# Redesigning a minibinder against a terminase

The target is a terminase from metagenomes, possibly a single domain of it.

Target sequence: MKFKLNEIRLATEGLSEILQKELPVKTAYWLARFLSKVEAENASMEKARMNLIKKHAKKDKEGNPVFILDKDGKSTSQYDIPDMEAFQNEFIELTNEEVEIDFKPIKLEQLGDINLKPIILAKLGKIIEE

Starting binder: MSEAELKRRAEELLRRLEAQAGDEGFEALRARFFALVFELQRRYPGPMPKNREEQIAYLRSVLEQMQ

In silico complex, binder last:
């Protein structure tokens, strides 16, 4: 199936609610595998994200991206990106790409007898079919 | 997502990670981190945290900058 990043984010919010409930063990297994498949796709996304950072970040003499320094001269957890607007625009383009996830939708009846708010079902989106 | 809502969600996630709120919540915490991380990395680009300890450190750094 093809997923946009926003669809994955909504589905993971819905999953955080239903994985706390008593689900049939087979259903819980397949939903947890969806999260694992998302993680496997994250390796490709991480490589693309790091390529954007290498493109836009300030670099040292060895060509490595440098971190922003705090007032004490210590490194932060944030890369020094002089043109943040350009980086953010390209990052948005990256997150608009579709990813292929090898996942068969789960039928609504496979959730068993759990009580579910309609908004949670809507967040799950196309990973659940009628 | 508003900056205020992003901050609130980041604060809540940090509290849950720091509390070690039981291994039973592992999949839920993992899903919550995935739901939030791309918004955070767009605004505060850094190394991707790989474990609980790195996630805590990253969230603390981001929240300090949001003040």
């Amino acid at each position: 199936m093809k997923f946009k990043l926003n669809e994955i984010r909504l589905a993971t919010e819905g999953l955080s609610e239903i994985l706390q409930k008593e689900l049939p063990v087979k259903t819980a297994y397949w939903l947890a595998r969806f999260l694992s498949k998302v993680e496997a796709e994250n390796a490709s996304m991480e490589k693309a994200r790091m390529n954007l950072i290498k493109k836009h970040a300030k670099k040292d003499k060895e060509g490595n991206p440098v971190f922003i320094l705090d007032k004490d001269g210590k490194s932060t957890s944030q890369y020094d990106i002089p043109d943040m607007e350009a980086f953010q625009n390209e990052f948005i383009e990256l997150t608009n790409e579709e990813v292929e996830i090898d996942f068969k939708p789960i039928k609504l009846e496979q959730l068993g007898d759990i009580n579910l708010k309609p908004i949670i079902l809507a967040k799950l989106g196309k990973i659940i079919e009628e | 997502m508003s900056e205020a809502e992003l901050k609130r969600r980041a604060e809540e996630l940090l509290r849950r990670l720091e509390a070690q709120a039981g291994d039973e919540g592992f999949e839920a915490l993992r899903a919550r981190f995935f739901a939030l991380v791309f918004e955070l990395q767009r605004r505060y680009p850094g190394p991707m945290p790989k474990n609980r300890e790195e996630q805590i450190a990253y969230l603390r750094s981001v929240l300090e900058q949001m003040q």

All structures and binding effects here are computed estimates, and none has been tested by experiment.

1. Given A28Y, Q41W and R42L, the variant is expected to fall far short of the parent sequence in binding. Binder Gln41 normally hydrogen-bonds to target Arg49, Arg42 lies against target Phe91 and Ile92, and Ala28 only grazes the target. The variant has no reliable pose, so we cannot tell whether added bulk or the loss of the amide is responsible.

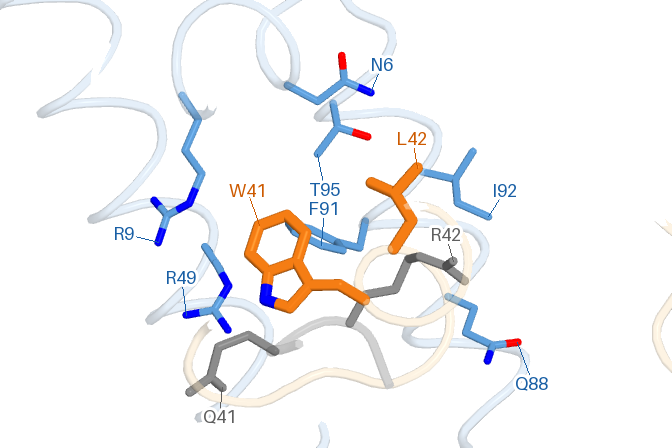
R42L and Q41W near target Arg49, Phe91 and Ile92, with old side chains gray, new ones orange and target residues blue. Only one of the repeated predictions is pictured each time, with dashes for its possible hydrogen bonds; the text goes by what most predictions agree on, which may be fewer bonds.

2. With M1A, P45E and G46D, predicted affinity falls sharply, and no convincing complex forms. Binder Met1 has no steady contact to lose. Pro45, however, sits against target Ile81, Met84 and Phe87 and pairs its backbone with Tyr79, while the Gly46 backbone bonds to target Arg49. Two carboxylates beside that hydrophobic patch would probably be costly to bury.

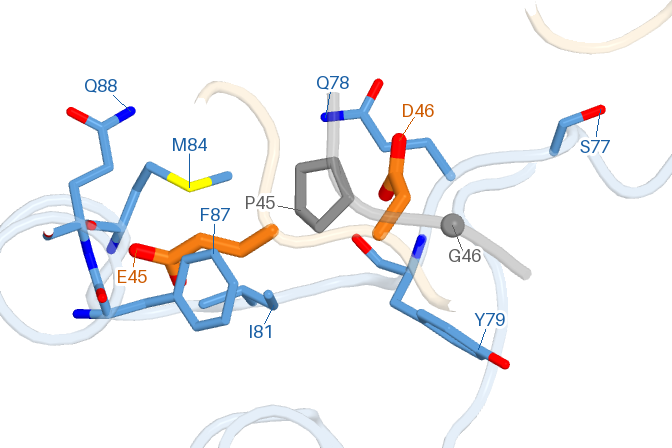
P45E and G46D laid onto the parent's pose, near target Tyr79, Ile81, Met84 and Phe87.

3. R32L, F38W and R42P leave the design a stronger predicted binder, and all three are carried forward. In the second helix, Phe38 touched target Leu5, whereas the larger Trp38 reaches Arg9, Met45, Arg49 and Phe91. Pro42 keeps the contact with target Phe91, gives up Ile92 and adds a backbone hydrogen bond to Gln88. Leu32 picks up target Ser16. The broad indole looks the likeliest contributor, though no variant isolates it.

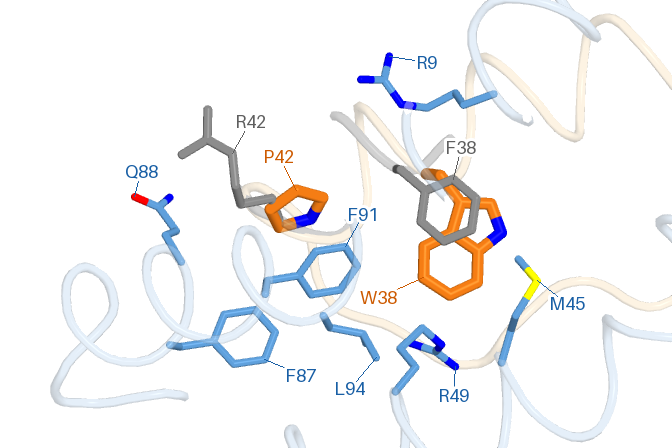
F38W and R42P with target Arg9, Met45, Arg49, Gln88 and Phe91.

4. When introduced into this binder, R30H, A31S and P42W impair predicted binding. Trp42 keeps the backbone bond to target Gln88 and packs against Gln88, Phe91 and Ile92, and Ser31 trades contact with target Ser16 for a backbone bond to Lys123. But His30 loses the salt bridge to target Glu39, the pose shifts, and binder Arg9 separates from target Glu13. The local gains apparently do not pay for the wider disturbance.

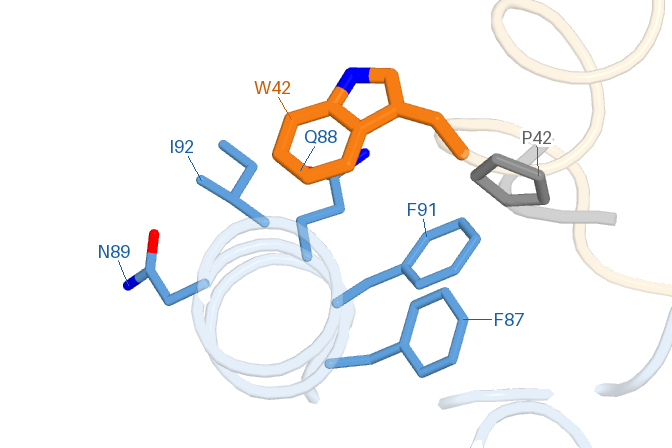
P42W beside target Gln88, Phe91 and Ile92.

5. Introducing W38Y, Q41N and Y44F should leave binding about intact, and the parent sequence stays. Tyr38 covers the same target residues as tryptophan and adds hydrogen bonds to Met45 and Glu46. Asn41 still bonds to target Arg49, and loop residue Phe44 still touches Gln78. Elsewhere, binder Arg30 loses its salt bridge and binder Arg9 approaches the like-charged target Lys123, which may offset the new bonds.

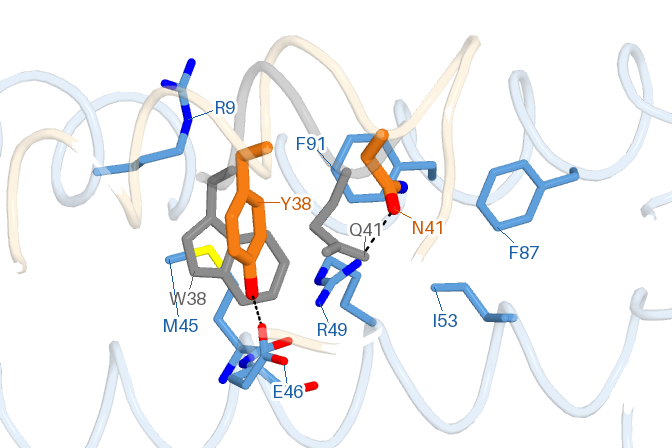
W38Y and Q41N with target Met45, Glu46, Arg49 and Phe91.

6. Given A35E, W38Y and P45L, the variant is expected to bind far less well than the parent sequence, and it finds no dependable pose. Tyr38 was tolerated in the previous round, so suspicion falls on the other replacements. Glu35 puts an acid where alanine touched target Thr12 and Glu13. Leu45 remains hydrophobic but lacks the ring that may shape the loop for pairing with target Tyr79.

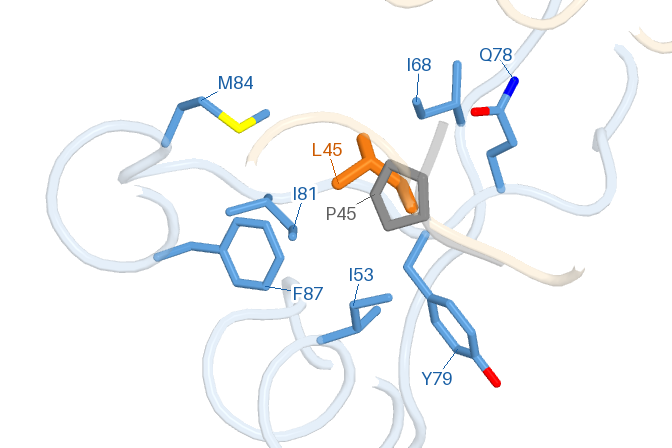
P45L near target Tyr79, Ile81, Met84 and Phe87.

7. With P47V, S61T and Q65R, predicted affinity rises, and this variant becomes the parent sequence. Pro47 rested on target Phe67 and Tyr79. Val47 keeps Phe67 and forms a backbone hydrogen bond with target Ser77, plausibly because valine has the amide hydrogen that proline lacks. In the third helix, Thr61 packs against target Thr76 and Gln78, where serine only brushed Ser77, and Arg65 turns a packing contact with Gln78 into a hydrogen bond. Binder Tyr58 also meets Gln78 as Tyr44 leaves it. Together, the replacements seem to tighten the hold on this target loop.

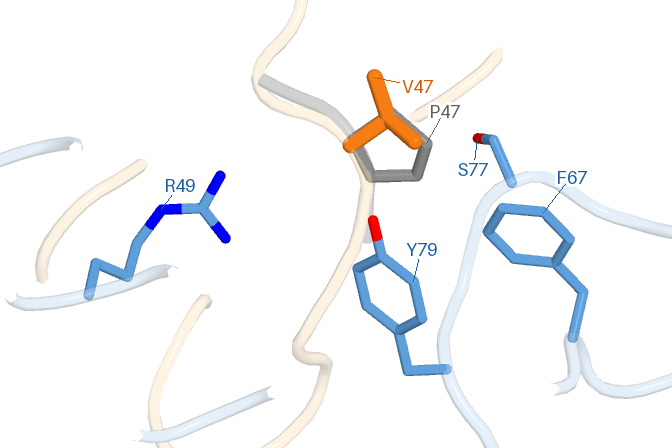
P47V with target Phe67, Ser77 and Tyr79.

8. Q41I, R43V and V47F leave the design a much weaker predicted binder, with no trustworthy pose. Isoleucine cannot make Gln41's side-chain hydrogen bond to target Arg49, and phenylalanine may crowd the place where Val47 meets target Phe67 and Ser77. Binder Arg43 hardly touches the target, although valine there could unsettle the end of the helix.

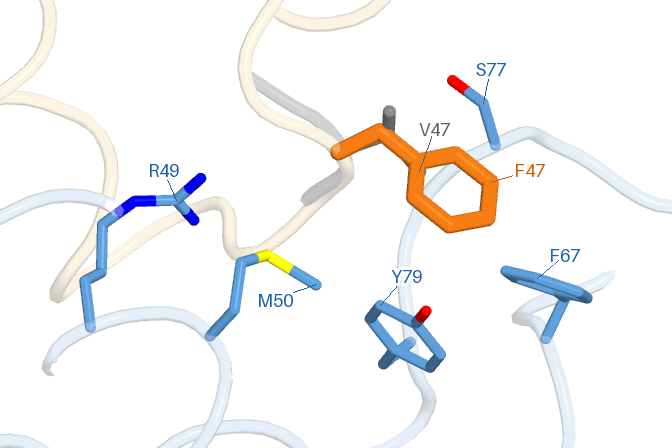
V47F near target Phe67, Ser77 and Tyr79.

9. When introduced into this binder, A28P, F34M and R65M have no clear effect on predicted binding, and they are not kept. Pro28 gains contact with target Gln20, Met34 loses the ring's contacts with target Thr12 and Val38, and Met65 packs on target Gln78 instead of hydrogen-bonding to it. The salt bridge from binder Glu39 to target Arg9 also goes. None of these lost interactions appears indispensable.

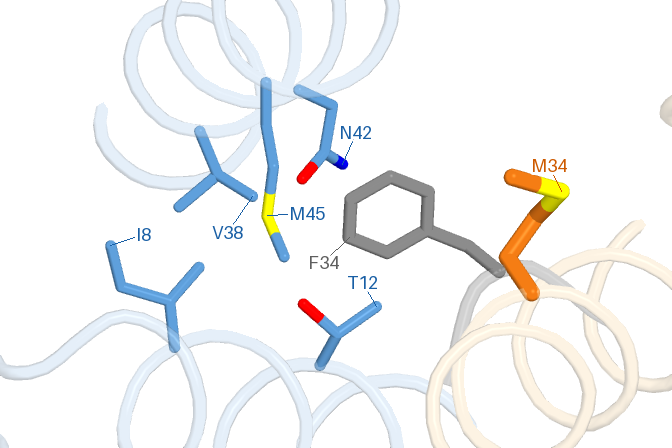
F34M near target Thr12 and Val38.

10. Introducing R30K, L32Y and Q41E is predicted to lower binding greatly. Lys30 keeps its charge but loses target Glu39, Tyr32 only skims target Ser16, and binder Tyr58 slips off Gln78. Glu41 retains its packing and forms a salt bridge with target Arg49, which looks attractive, though a partly buried carboxylate is expensive to desolvate. The contacts alone do not explain so large a drop.

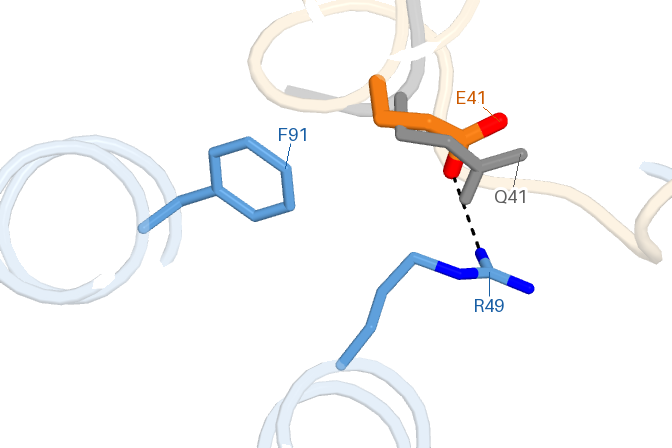
Q41E with target Arg49 and Phe91.

11. Given W38L, R43D and R65K, the variant is expected to fall well below the parent sequence, and its placement on the target is unresolved. Binder Trp38 spans target Leu5, Arg9, Met45, Arg49 and Phe91, a surface that leucine probably cannot cover. Asp43 reverses a charge at the rim, and Lys65 replaces the arginine bonded to target Gln78. Since methionine was tolerated at 65, the lost aromatic ring is the stronger suspect.

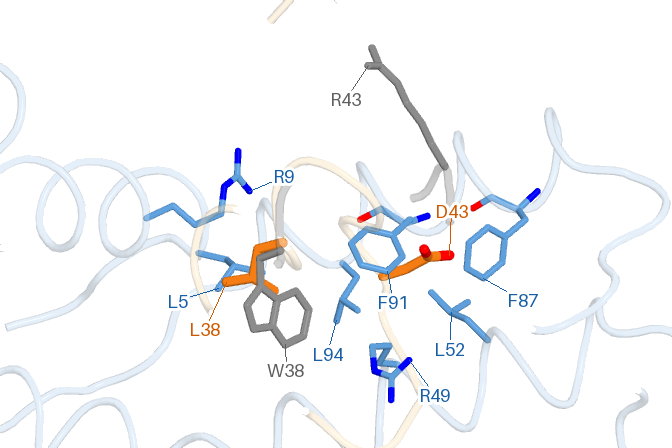
W38L and R43D laid onto the parent's pose, with target Leu5, Arg9, Arg49 and Phe91.

12. With A35R, G46F and E64A, predicted affinity drops steeply, and no credible pose remains. Two small binder residues become large: Ala35, against target Glu13, and Gly46, whose backbone bonds to target Arg49. Arginine might have complemented Glu13, but either site may lack room. Ala64 also removes a salt bridge from the third helix to target Lys71.

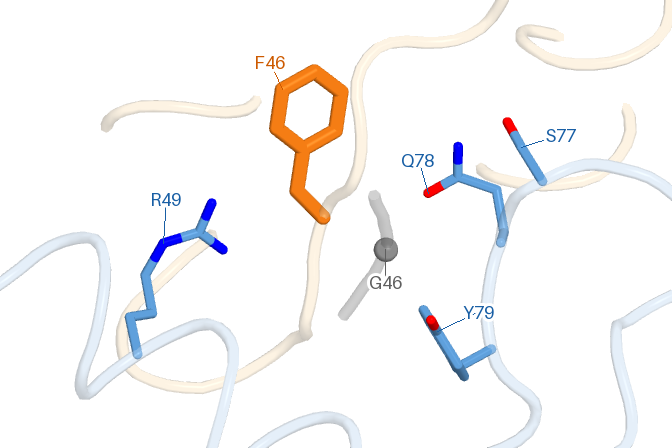
G46F near target Arg49, Ser77, Gln78 and Tyr79.

13. E27Q, A28L and E39N leave the design a far weaker predicted binder. Gln27 stays marginal, and Leu28 reaches target Leu19. Asn39 exchanges the salt bridge with target Arg9 for a hydrogen bond to Glu13. Binder Phe34, Ala35 and Tyr58 lose contacts, and binder Arg9 nears target Lys123. The same bridge vanished harmlessly in round 9, so the cause may be these scattered changes, or the removal of two acids.

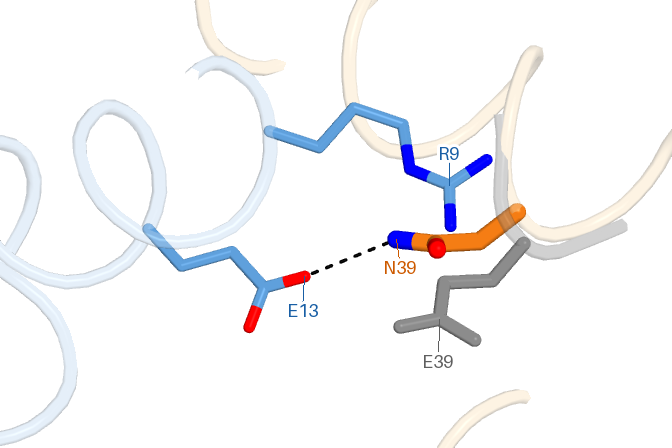
E39N with target Arg9 and Glu13.

14. When introduced into this binder, E39R, R43E and R65A severely impair predicted binding, leaving no reliable complex. Arg39 puts a positive charge where glutamate paired with target Arg9, so repulsion is plausible. Glu43 reverses the charge near target Met84 and Gln88, and Ala65 is probably too short to reach target Gln78.

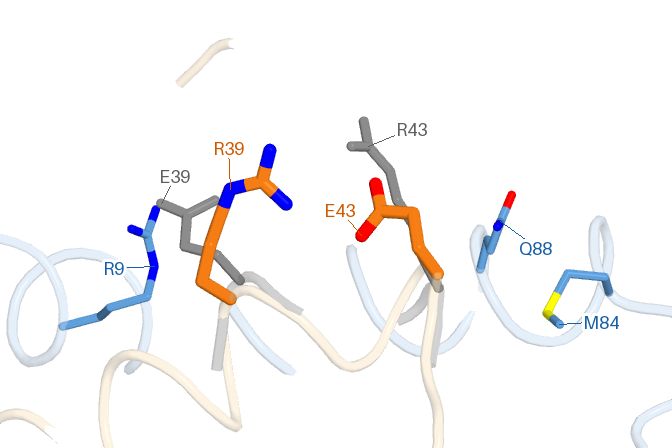
E39R and R43E near target Arg9, Met84 and Gln88.

15. Introducing R9F, P45E and V62A should lower binding drastically, and the model cannot dock the variant with confidence. Phe9, in the first helix, cannot keep the salt bridge to target Glu13, while Val62 had only a glancing contact with Gln78. Glu45 again puts a charge where proline meets target Ile53, Ile81, Met84 and Phe87. The echo of round 2 suggests that this patch disfavors an acid.

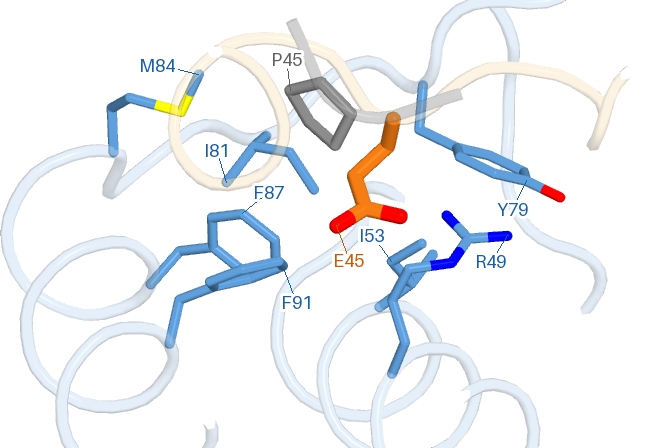
P45E laid onto the parent's pose, among target Ile53, Ile81, Met84 and Phe87.

16. Given L32R, V37A and G46S, the variant is expected to surpass the parent sequence in binding, and it is kept. Ser46 preserves the backbone bond to target Arg49 and adds contact with Gln78, so a small neutral side chain seems to fit here. Arg32, the starting residue restored, gives up target Ser16, and position 37 has no steady contact before or after. Binder Phe34, Glu39 and Val47 each shed a packing contact, so the contacts explain the gain only in part.

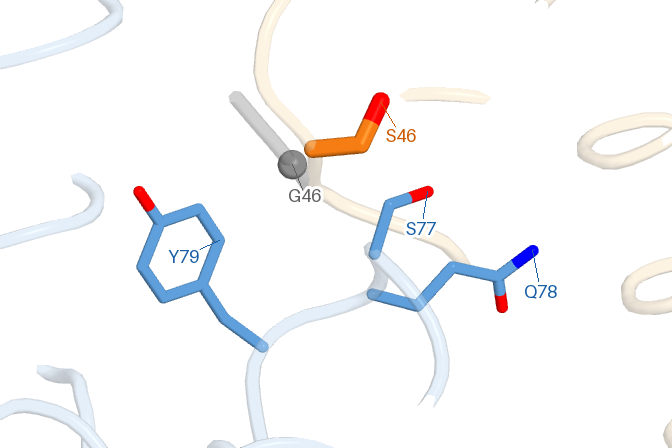
G46S beside target Ser77, Gln78 and Tyr79.

The round 16 variant is the best overall, with a confidently modeled interface and far better predicted binding than the starting design. It carries V37A, F38W, R42P, G46S, P47V, S61T and Q65R.

Final binder: MSEAELKRRAEELLRRLEAQAGDEGFEALRARFFALAWELQPRYPSVMPKNREEQIAYLRTVLERMQ

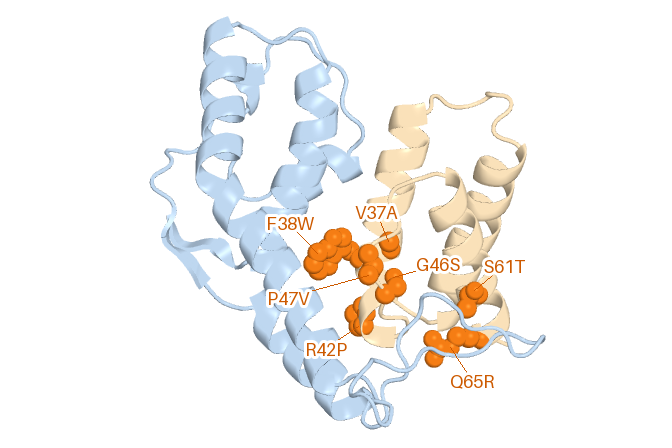
The final complex, with the target pale blue, the binder pale orange and side chains that differ from the start as orange spheres.

The predictions favor a binder that grips the target's helical surface around Arg49 and Phe91 together with its loop around Gln78, although every preference is inferred from grouped replacements. Binder position 38 suits a large aromatic, tryptophan or tyrosine, against target Arg9, Met45, Arg49 and Phe91. Position 41 suits a neutral amide that bonds to Arg49, and proline serves at 42, against Phe91 with its backbone bonded to Gln88.

In the binder's loop, the models favor proline at 45, packed on target Ile53, Ile81 and Phe87 and paired with the Tyr79 backbone. They favor a small neutral residue at 46 and valine at 47, which finally rests on target Met50. From the third helix, Tyr58, Thr61 and a long side chain at 65 gather around target Gln78.

The predictions argue against replacing Pro45, putting acids at 41, 45 or 46, adding bulky rings at 41, 42, 46 or 47, and shrinking 38 to leucine. Changing the charge at 39 or 43, or enlarging Ala35, also looks risky. An extra hydrogen bond or salt bridge does not by itself ensure better predicted binding.